Mutations in a minibinder against YhcF

The target is YhcF, a GntR family DNA-binding transcriptional regulator from Sporosarcina.

Target sequence: MLEMDGEKPIYVQIAEWLEREIIDETLKTDAKVYSQYQLAELFNINPATAGKGLTILLDAELIYKKRGLGTFVSADARKKLLAKRKDRTLRRLVHELLDEAKLLGIEEEQLFQLIRAERKERL

Starting binder, the first template: SEAERQRRLVQMAKLYKLRYETAQDNGRSVEGVKARARAYTGYLAEHKILLPRSIRQVARALREVLGDEEVDAFARAAQ

This is the structural model for those sequences.
């Protein structure tokens, strides 16, 4: 749910919550997305704030509008979101690994050898 | 805090209502949502963790999902 006292703006948290609904396939391709008023009621927030969350997904083309009918999940939304999460997660883990290696004085080549050794053990 | 706990418990009921509406809007079966909402009300009634105002809010949110009879039984049991 939302972290009202968290560091992220509420509308960003709403956008991330909506992205999870798409990733989890609660909302499939072309499914009708929640209105700003439904989100406002769910989260007990201003509808304008919920609308900002929806705009983030609209700008990213994860959802699309049909005039007079509402907002709907785009065909490639889940694929885009999964690709983004994989890239973001791997990059973060790699950065953490490189930071730790720097702290321990492990050179890049030593790090590659460790990765290769661990991969062989898993095969 | 207790107030935040109550708000989160009511919010979960509102989420089940939203999921029910979404299933209807998308021509999907509502039976899964109804079953989960029913399990949730059973949990709330068994553990008696809702304040009176929260009981009313949960009942209001889930009346369309579970029907008057089941919600009224929940409201009585949750006190």
């Amino acid at each position: 749910m939302l972290e009202m006292d968290g560091e992220k703006p509420i509308y960003v948290q709403i956008a991330e919550w909506l992205e999870r609904e798409i990733i989890d396939e609660t909302l499939k391709t072309d499914a009708k997305v929640y209105s700003q008023y439904q989100l406002a009621e769910l989260f007990n927030i201003n509808p304008a704030t919920a609308g900002k969350g929806l705009t983030i997904l609209l700008d990213a083309e994860l959802i699309y509008k049909k005039r007079g009918l509402g907002t709907f999940v785009s065909a490639d939304a889940r694929k885009k979101l999964l690709a983004k999460r994989k890239d973001r997660t791997l990059r973060r883990l790699v950065h953490e690994l490189l930071d730790e290696a720097k702290l321990l004085g492990i050179e890049e080549e030593q790090l590659f050898q460790l990765i290769r050794a661990e991969r062989k053990e898993r095969l | 805090s207790e107030a935040e706990r109550q708000r989160r418990l009511v919010q979960m009921a509102k989420l089940y209502k939203l999921r029910y509406e979404t299933a209807q809007d998308n021509g999907r079966s509502v039976e899964g949502v109804k079953a989960r909402a029913r399990a949730y009300t059973g949990y709330l009634a068994e553990h008696k963790i809702l304040l009176p105002r929260s009981i009313r809010q949960v009942a209001r949110a889930l009346r369309e999902v579970l029907g008057d009879e089941e919600v009224d039984a929940f409201a009585r049991a949750a006190q």

All structures and binding effects here, however plausible, are computed rather than measured.

1. Problem: Are K14->R and L18->H in the binder bad news for binding? Solution: Yes, predicted binding suffers. In the template's first helix, K14 hydrogen-bonds to the backbone of target E41 and touches L42, while L18 rests against target Y34 and Q38. The variant cannot be placed reliably. Polar histidine may suit that spot less than leucine, but either mutation could be responsible.

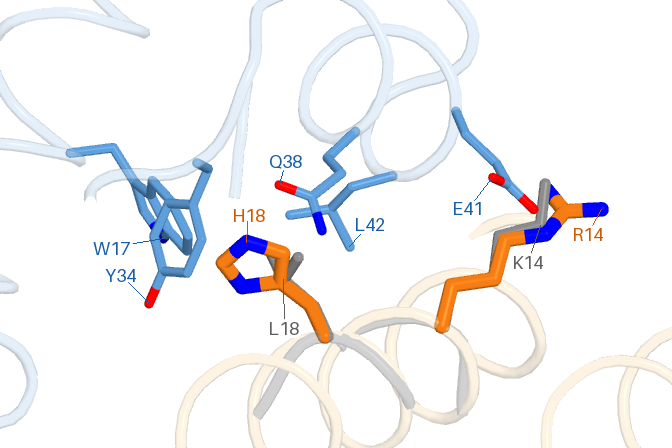
L18->H and K14->R overlaid on the template's pose near target Y34, Q38, E41 and L42, with old side chains gray, new ones orange and target residues blue. Only one of the repeated predictions is pictured each time, with dashes for its possible hydrogen bonds; some don't hold up in repeat predictions, and the text doesn't count them.

2. Problem: Are L15->M and E21->K likely to hurt the interaction? Solution: Yes, they likely do. Binder L15 sits against the hydrophobic target residues M1, W17 and L42, and binder E21 hydrogen-bonds to target Q38. Methionine is more flexible than leucine, and lysine cannot accept a hydrogen bond. Either might matter, but the variant's position is too uncertain to tell.

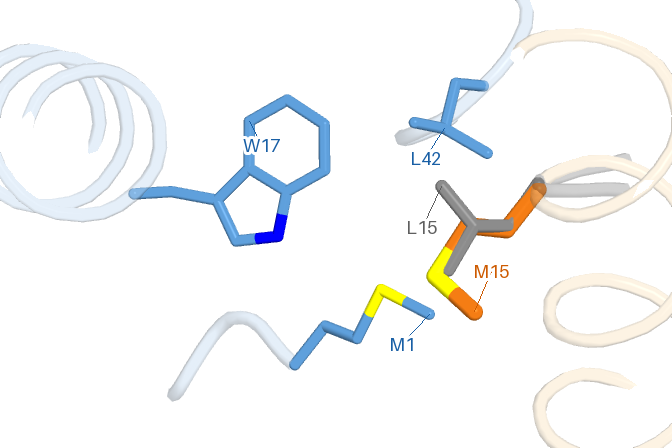
L15->M near target M1, W17 and L42.

3. Problem: Would dropping the variant with Q11->L and E21->D mean missing a better binder? Solution: No, predicted binding declines. Binder Q11 touches target M1 and F43, seemingly fair company for leucine, yet no dependable complex emerges. The shorter aspartate may not reach target Q38, though its effect cannot be separated from leucine's.

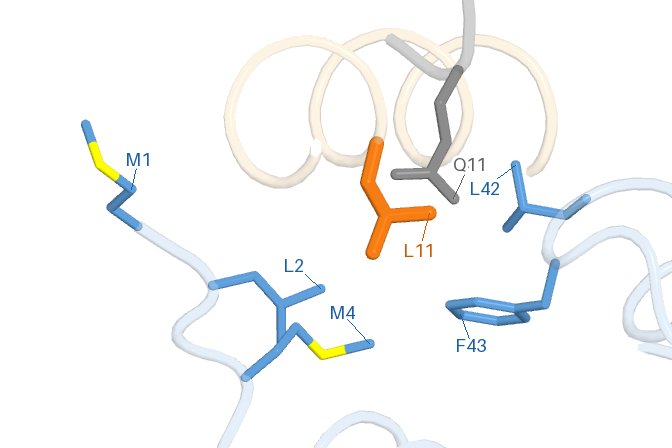
Q11->L near target M1, L42 and F43.

4. Problem: Consider R8->D with R19->Y. Do they raise, lower or preserve binding? Solution: They raise it, by prediction. Binder R19 forms a salt bridge with target E21 and touches T26. Tyrosine instead hydrogen-bonds to that glutamate and lies against both residues, so a ring with a donor group plausibly fits well here. Binder R8 has no lasting contact, whereas D8 grazes target M1, which binder L15 no longer touches. Neither mutation earns sole credit, and both enter the template.

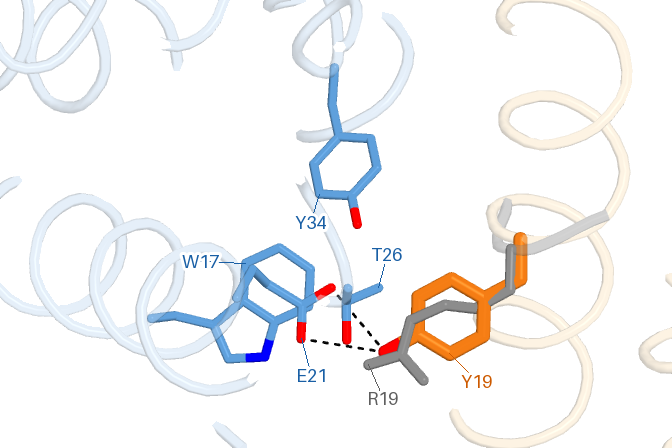
R19->Y near target W17, E21, T26 and Y34.

5. Problem: Suppose T22->E and R28->W were present. Would this become a poorer binder? Solution: Yes, a much poorer one is predicted. Binder T22 leans on target Y34, and R28, in a loop, only brushes target K28. The variant finds no clear binding position. A charge beside the tyrosine ring or added bulk in the loop could be at fault.

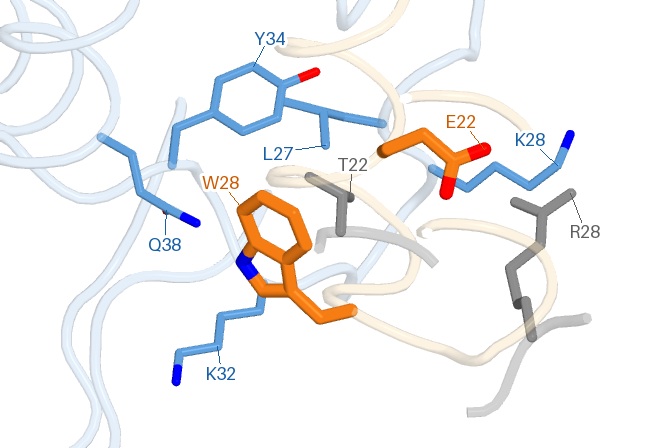
R28->W and T22->E overlaid on the template's pose near target K28, K32 and Y34.

6. Problem: Is L15->V bad news for binding? Solution: Yes, modelled binding weakens. Binder L15 touches target W17 and L42; valine keeps L42 and picks up M1 but loses W17. The shorter side chain probably cannot reach the tryptophan, and its branching near the backbone also suits a helix less well.

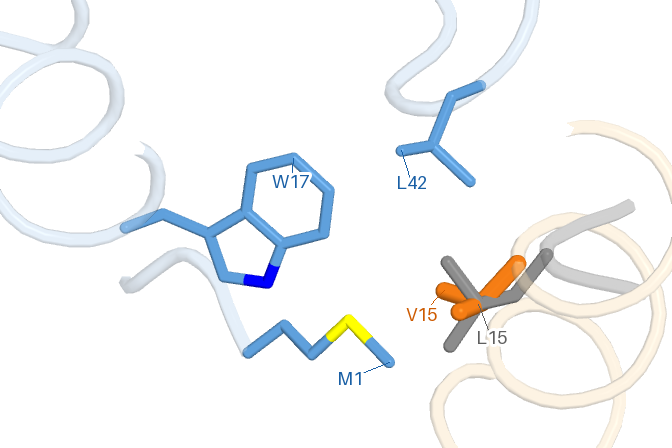
L15->V near target M1, W17 and L42.

7. Problem: Is N26->T likely to harm the interaction? Solution: Yes, the predicted harm is large. Binder N26 nestles against target A31 and hydrogen-bonds to the backbone of K32, both in a loop. With threonine, the binder has no convincing placement. A hydroxyl on a shorter, branched side chain probably cannot reproduce the amide's bond.

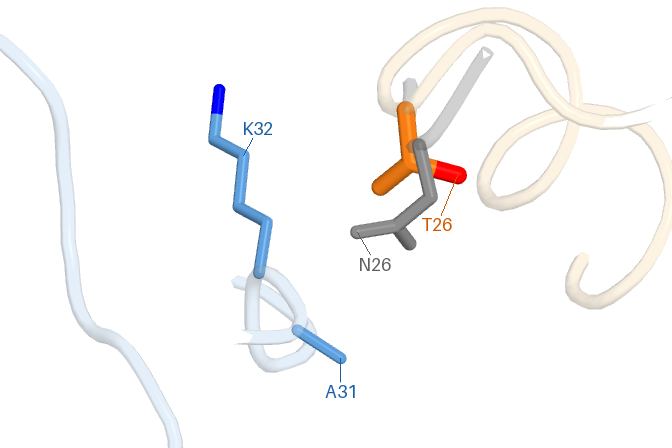
N26->T overlaid on the template's pose near target A31 and K32.

8. Problem: Would leaving out E21->Q with N26->Q mean missing a better binder? Solution: No, predicted binding falls sharply. Binder E21 and N26 hydrogen-bond to target Q38 and the K32 backbone, respectively. Glutamine could in principle do either job, yet the modelled complex is unreliable. Its extra length may misplace the amide at position 26, although the lost charge at 21 may also count.

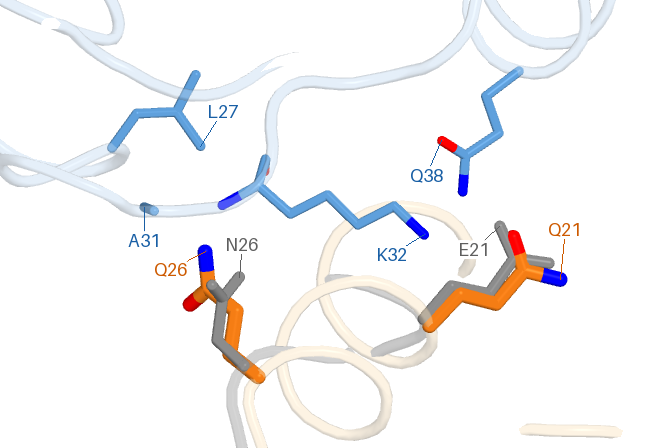
N26->Q and E21->Q overlaid on the template's pose near target A31, K32 and Q38.

9. Problem: Consider L18->Q. Does it raise, lower or preserve binding? Solution: It greatly lowers predicted binding. Binder L18 lies against target Y34 and Q38, and with glutamine no trustworthy arrangement is found. This lone mutation suggests that the site needs a nonpolar side chain, since burying an amide is costly without good hydrogen-bond partners.

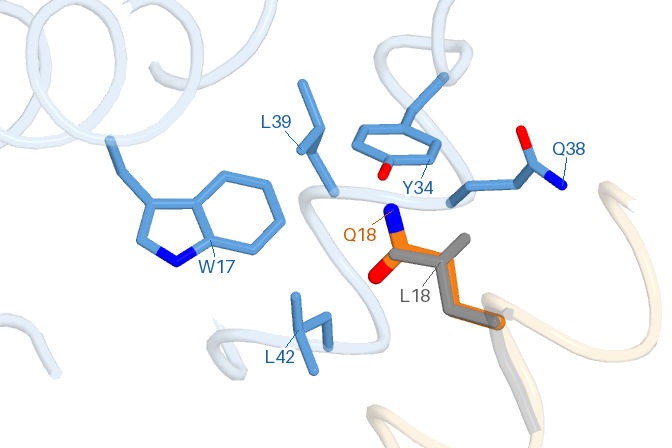
L18->Q overlaid on the template's pose near target W17, Y34, Q38 and L42.

10. Problem: Suppose D8->A and Y19->M were present. Would binding be poorer? Solution: Yes, far poorer in the prediction. Binder D8 only skims target M1, whereas Y19 hydrogen-bonds to target E21 and touches T26. The variant's contacts cannot be read with confidence. Methionine has neither ring nor donor, making it the likelier cause, though alanine is not cleared.

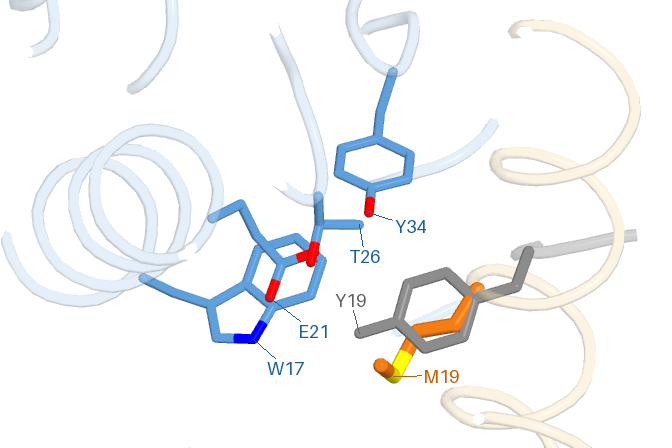
Y19->M near target W17, E21, T26 and Y34.

11. Problem: Is Q57->R bad news for binding? Solution: No, the news is neutral, with predicted binding about the same. Binder position 57, in the third helix, makes no persistent target contact as glutamine or arginine, which probably explains the tolerance. Binder L15 regains target M1 without evident benefit, and the template stays unchanged.

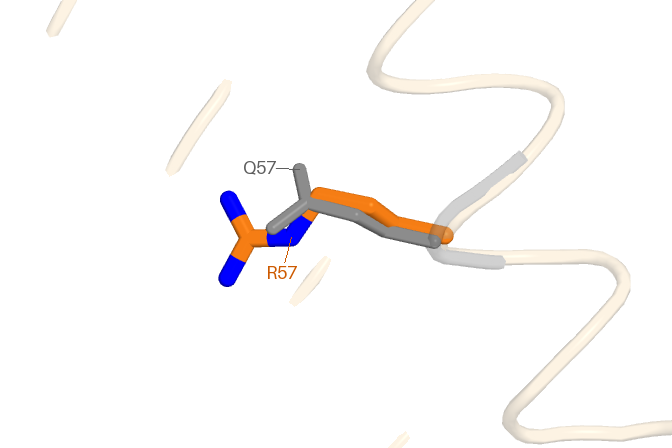
Q57->R, with no target residue close enough to be drawn.

12. Problem: Are L15->F and Y19->F likely to hurt the interaction? Solution: Yes, and the expected loss is severe. The variant has no well-defined position on the target. Phenylalanine may crowd target W17 and L42, where binder L15 fits, and at position 19 it lacks the hydroxyl that bonds to target E21. Either change could account for the loss.

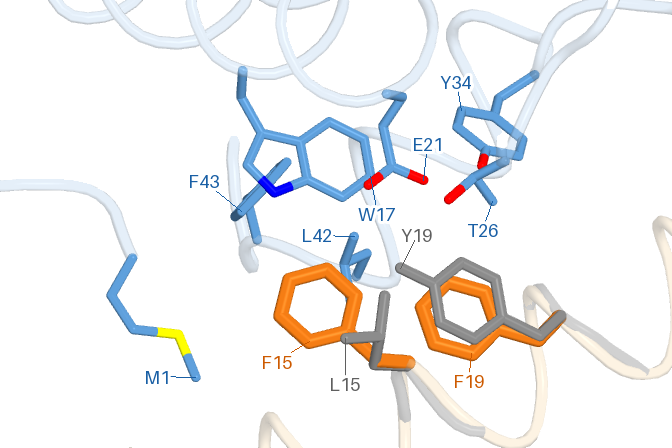
Y19->F and L15->F overlaid on the template's pose near target W17, E21, T26 and L42.

13. Problem: Would dropping K14->E with Y19->W mean missing a better binder? Solution: No, predicted binding drops steeply. Binder K14 rests on target L42, and Y19 engages target E21 and T26. How the variant sits is unresolved. Glutamate at 14 may be repelled by nearby target E41, while tryptophan demands more room than tyrosine.

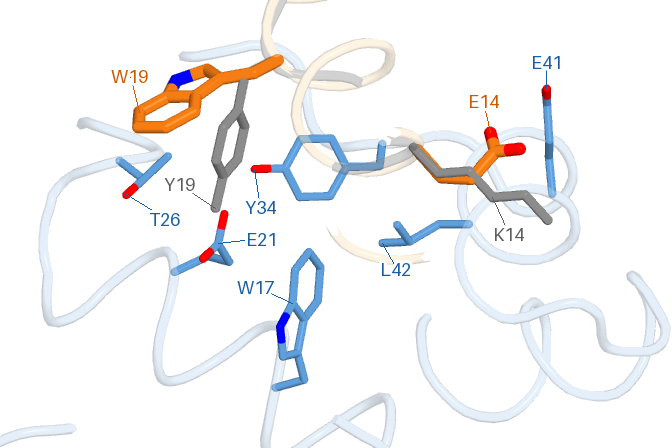
Y19->W and K14->E overlaid on the template's pose near target E21, T26, E41 and L42.

14. Problem: Consider T22->Q with I55->V. Do they raise, lower or preserve binding? Solution: They raise predicted binding. Binder T22 touches target Y34, and the longer glutamine keeps that contact while reaching target L27. Position 55, in the binder's third helix, has no regular target contact before or after. Glutamine is thus the likelier contributor, though it is not tested alone. Both mutations join the template.

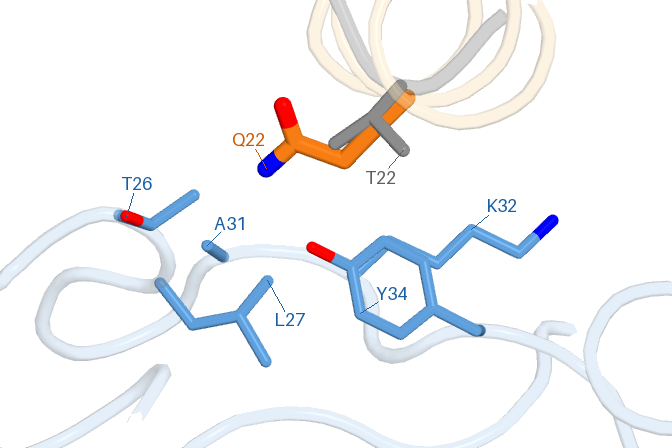
T22->Q near target L27, K32 and Y34.

15. Problem: Suppose L18->F were present. Would this become a poorer binder? Solution: Yes, the predicted decline is large. Leucine fits against target Y34 and Q38, but phenylalanine leaves the binder without a credible placement. Since glutamine also fares badly here, the site appears to need leucine's size and shape as well as its nonpolar character.

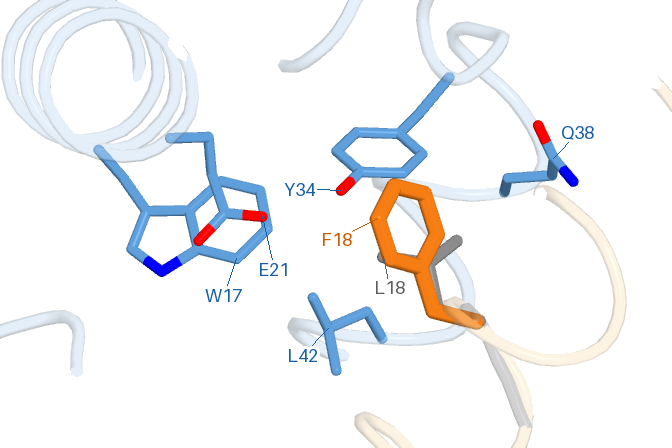
L18->F overlaid on the template's pose near target W17, Y34, Q38 and L42.

16. Problem: Are K17->L and Q22->F bad news for binding? Solution: Yes, predicted binding suffers greatly. Binder K17 forms a salt bridge with target E41, which leucine cannot do. Phenylalanine may also be too bulky where binder Q22 meets target L27 and Y34. With the complex so uncertain, the blame cannot be divided.

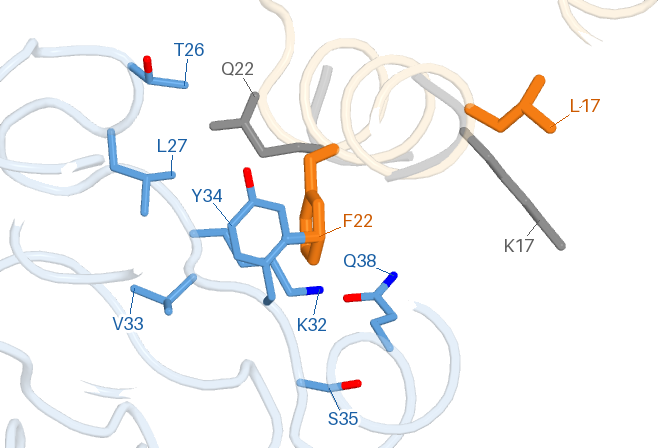
Q22->F and K17->L near target L27, K32, Y34 and Q38.

17. Problem: Is Q22->N likely to hurt the interaction? Solution: No, it is predicted to help greatly. Binder Q22 touches target L27 and Y34. Asparagine gives up L27, keeps Y34 and gains a hydrogen bond to the backbone of target K32, which binder N26 also engages. The shorter side chain apparently sets its amide at the right distance from this loop. N22 enters the template.

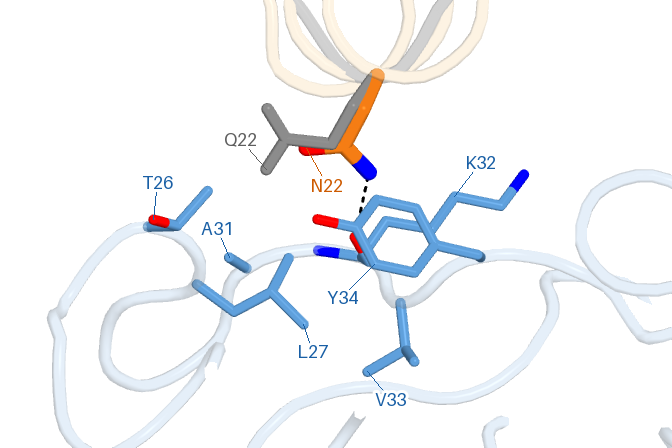
Q22->N near target L27, K32 and Y34.

18. Problem: Would setting aside K14->R with Y19->W mean missing a better binder? Solution: No, predicted binding declines. Arginine retains binder K14's contact with target L42 but loses its hydrogen bond to the E41 backbone. Tryptophan, like binder Y19, bonds to target E21 and touches T26, but trades close packing against that glutamate for contact with target Y34. Either shift could explain the decline.

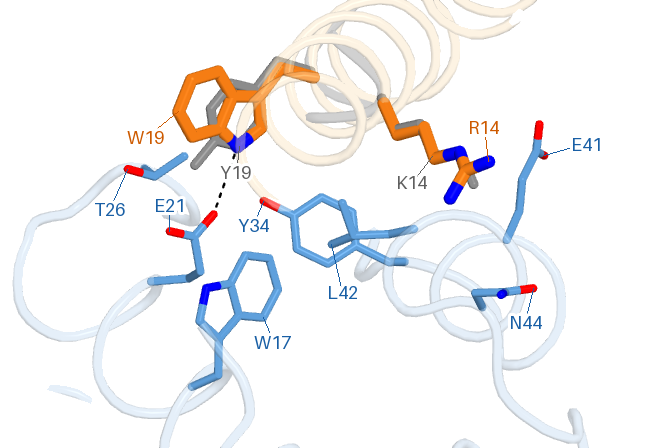
Y19->W and K14->R near target E21, T26, Y34, E41 and L42.

19. Problem: Consider Q11->S with Y19->M. Do they raise, lower or preserve binding? Solution: They lower it sharply in the prediction. Binder Q11 touches target M1 and, in this template, hydrogen-bonds to the backbone of L42. Serine is probably too short for this, and methionine cannot replace binder Y19's bond to target E21. The variant cannot be located with confidence, and neither mutation is isolated.

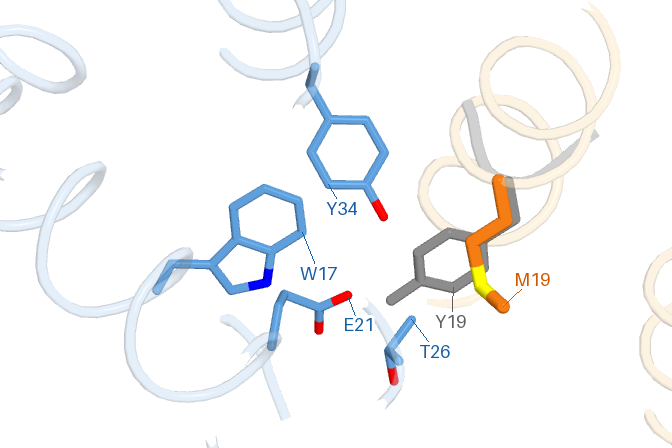
Y19->M near target W17, E21, T26 and Y34.

The best design is variant 17, which carries R8->D, R19->Y, T22->N and I55->V relative to the start. It is predicted to bind far better than the starting binder, with a confidently modelled interface.

Final sequence: SEAERQRDLVQMAKLYKLYYENAQDNGRSVEGVKARARAYTGYLAEHKILLPRSVRQVARALREVLGDEEVDAFARAAQ

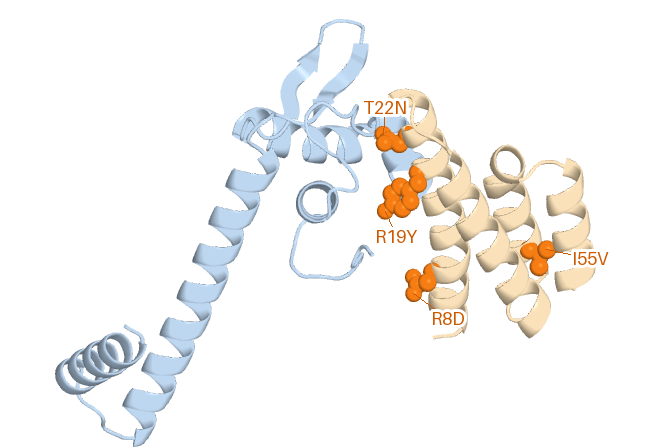
The whole final complex, with the target pale blue, the binder pale orange and side chains that differ from the start as orange spheres.

Against this target, the predictions favor an interface carried by the binder's first helix. At its center, they favor leucine at 15, against target M1, W17 and L42, and at 18, against target W17, Y34 and Q38. They also favor asparagine at 22 and 26, whose short amides bond to the backbone of target K32. Mutations tested alone support these four choices.

The evidence elsewhere comes from paired mutations and is less certain. It favors tyrosine at 19, offering a ring and a donor to target E21, and glutamine at 11, reaching the target L42 backbone. It also favors lysines at 14 and 17 for the backbone and side chain of target E41, and glutamate at binder position 21 for target Q38.

The predictions argue against shortening L15, making position 18 polar or aromatic, and removing or displacing the surrounding hydrogen-bonding groups. Even conservative substitutions can be costly here, so side-chain length and shape appear to matter as much as chemical class.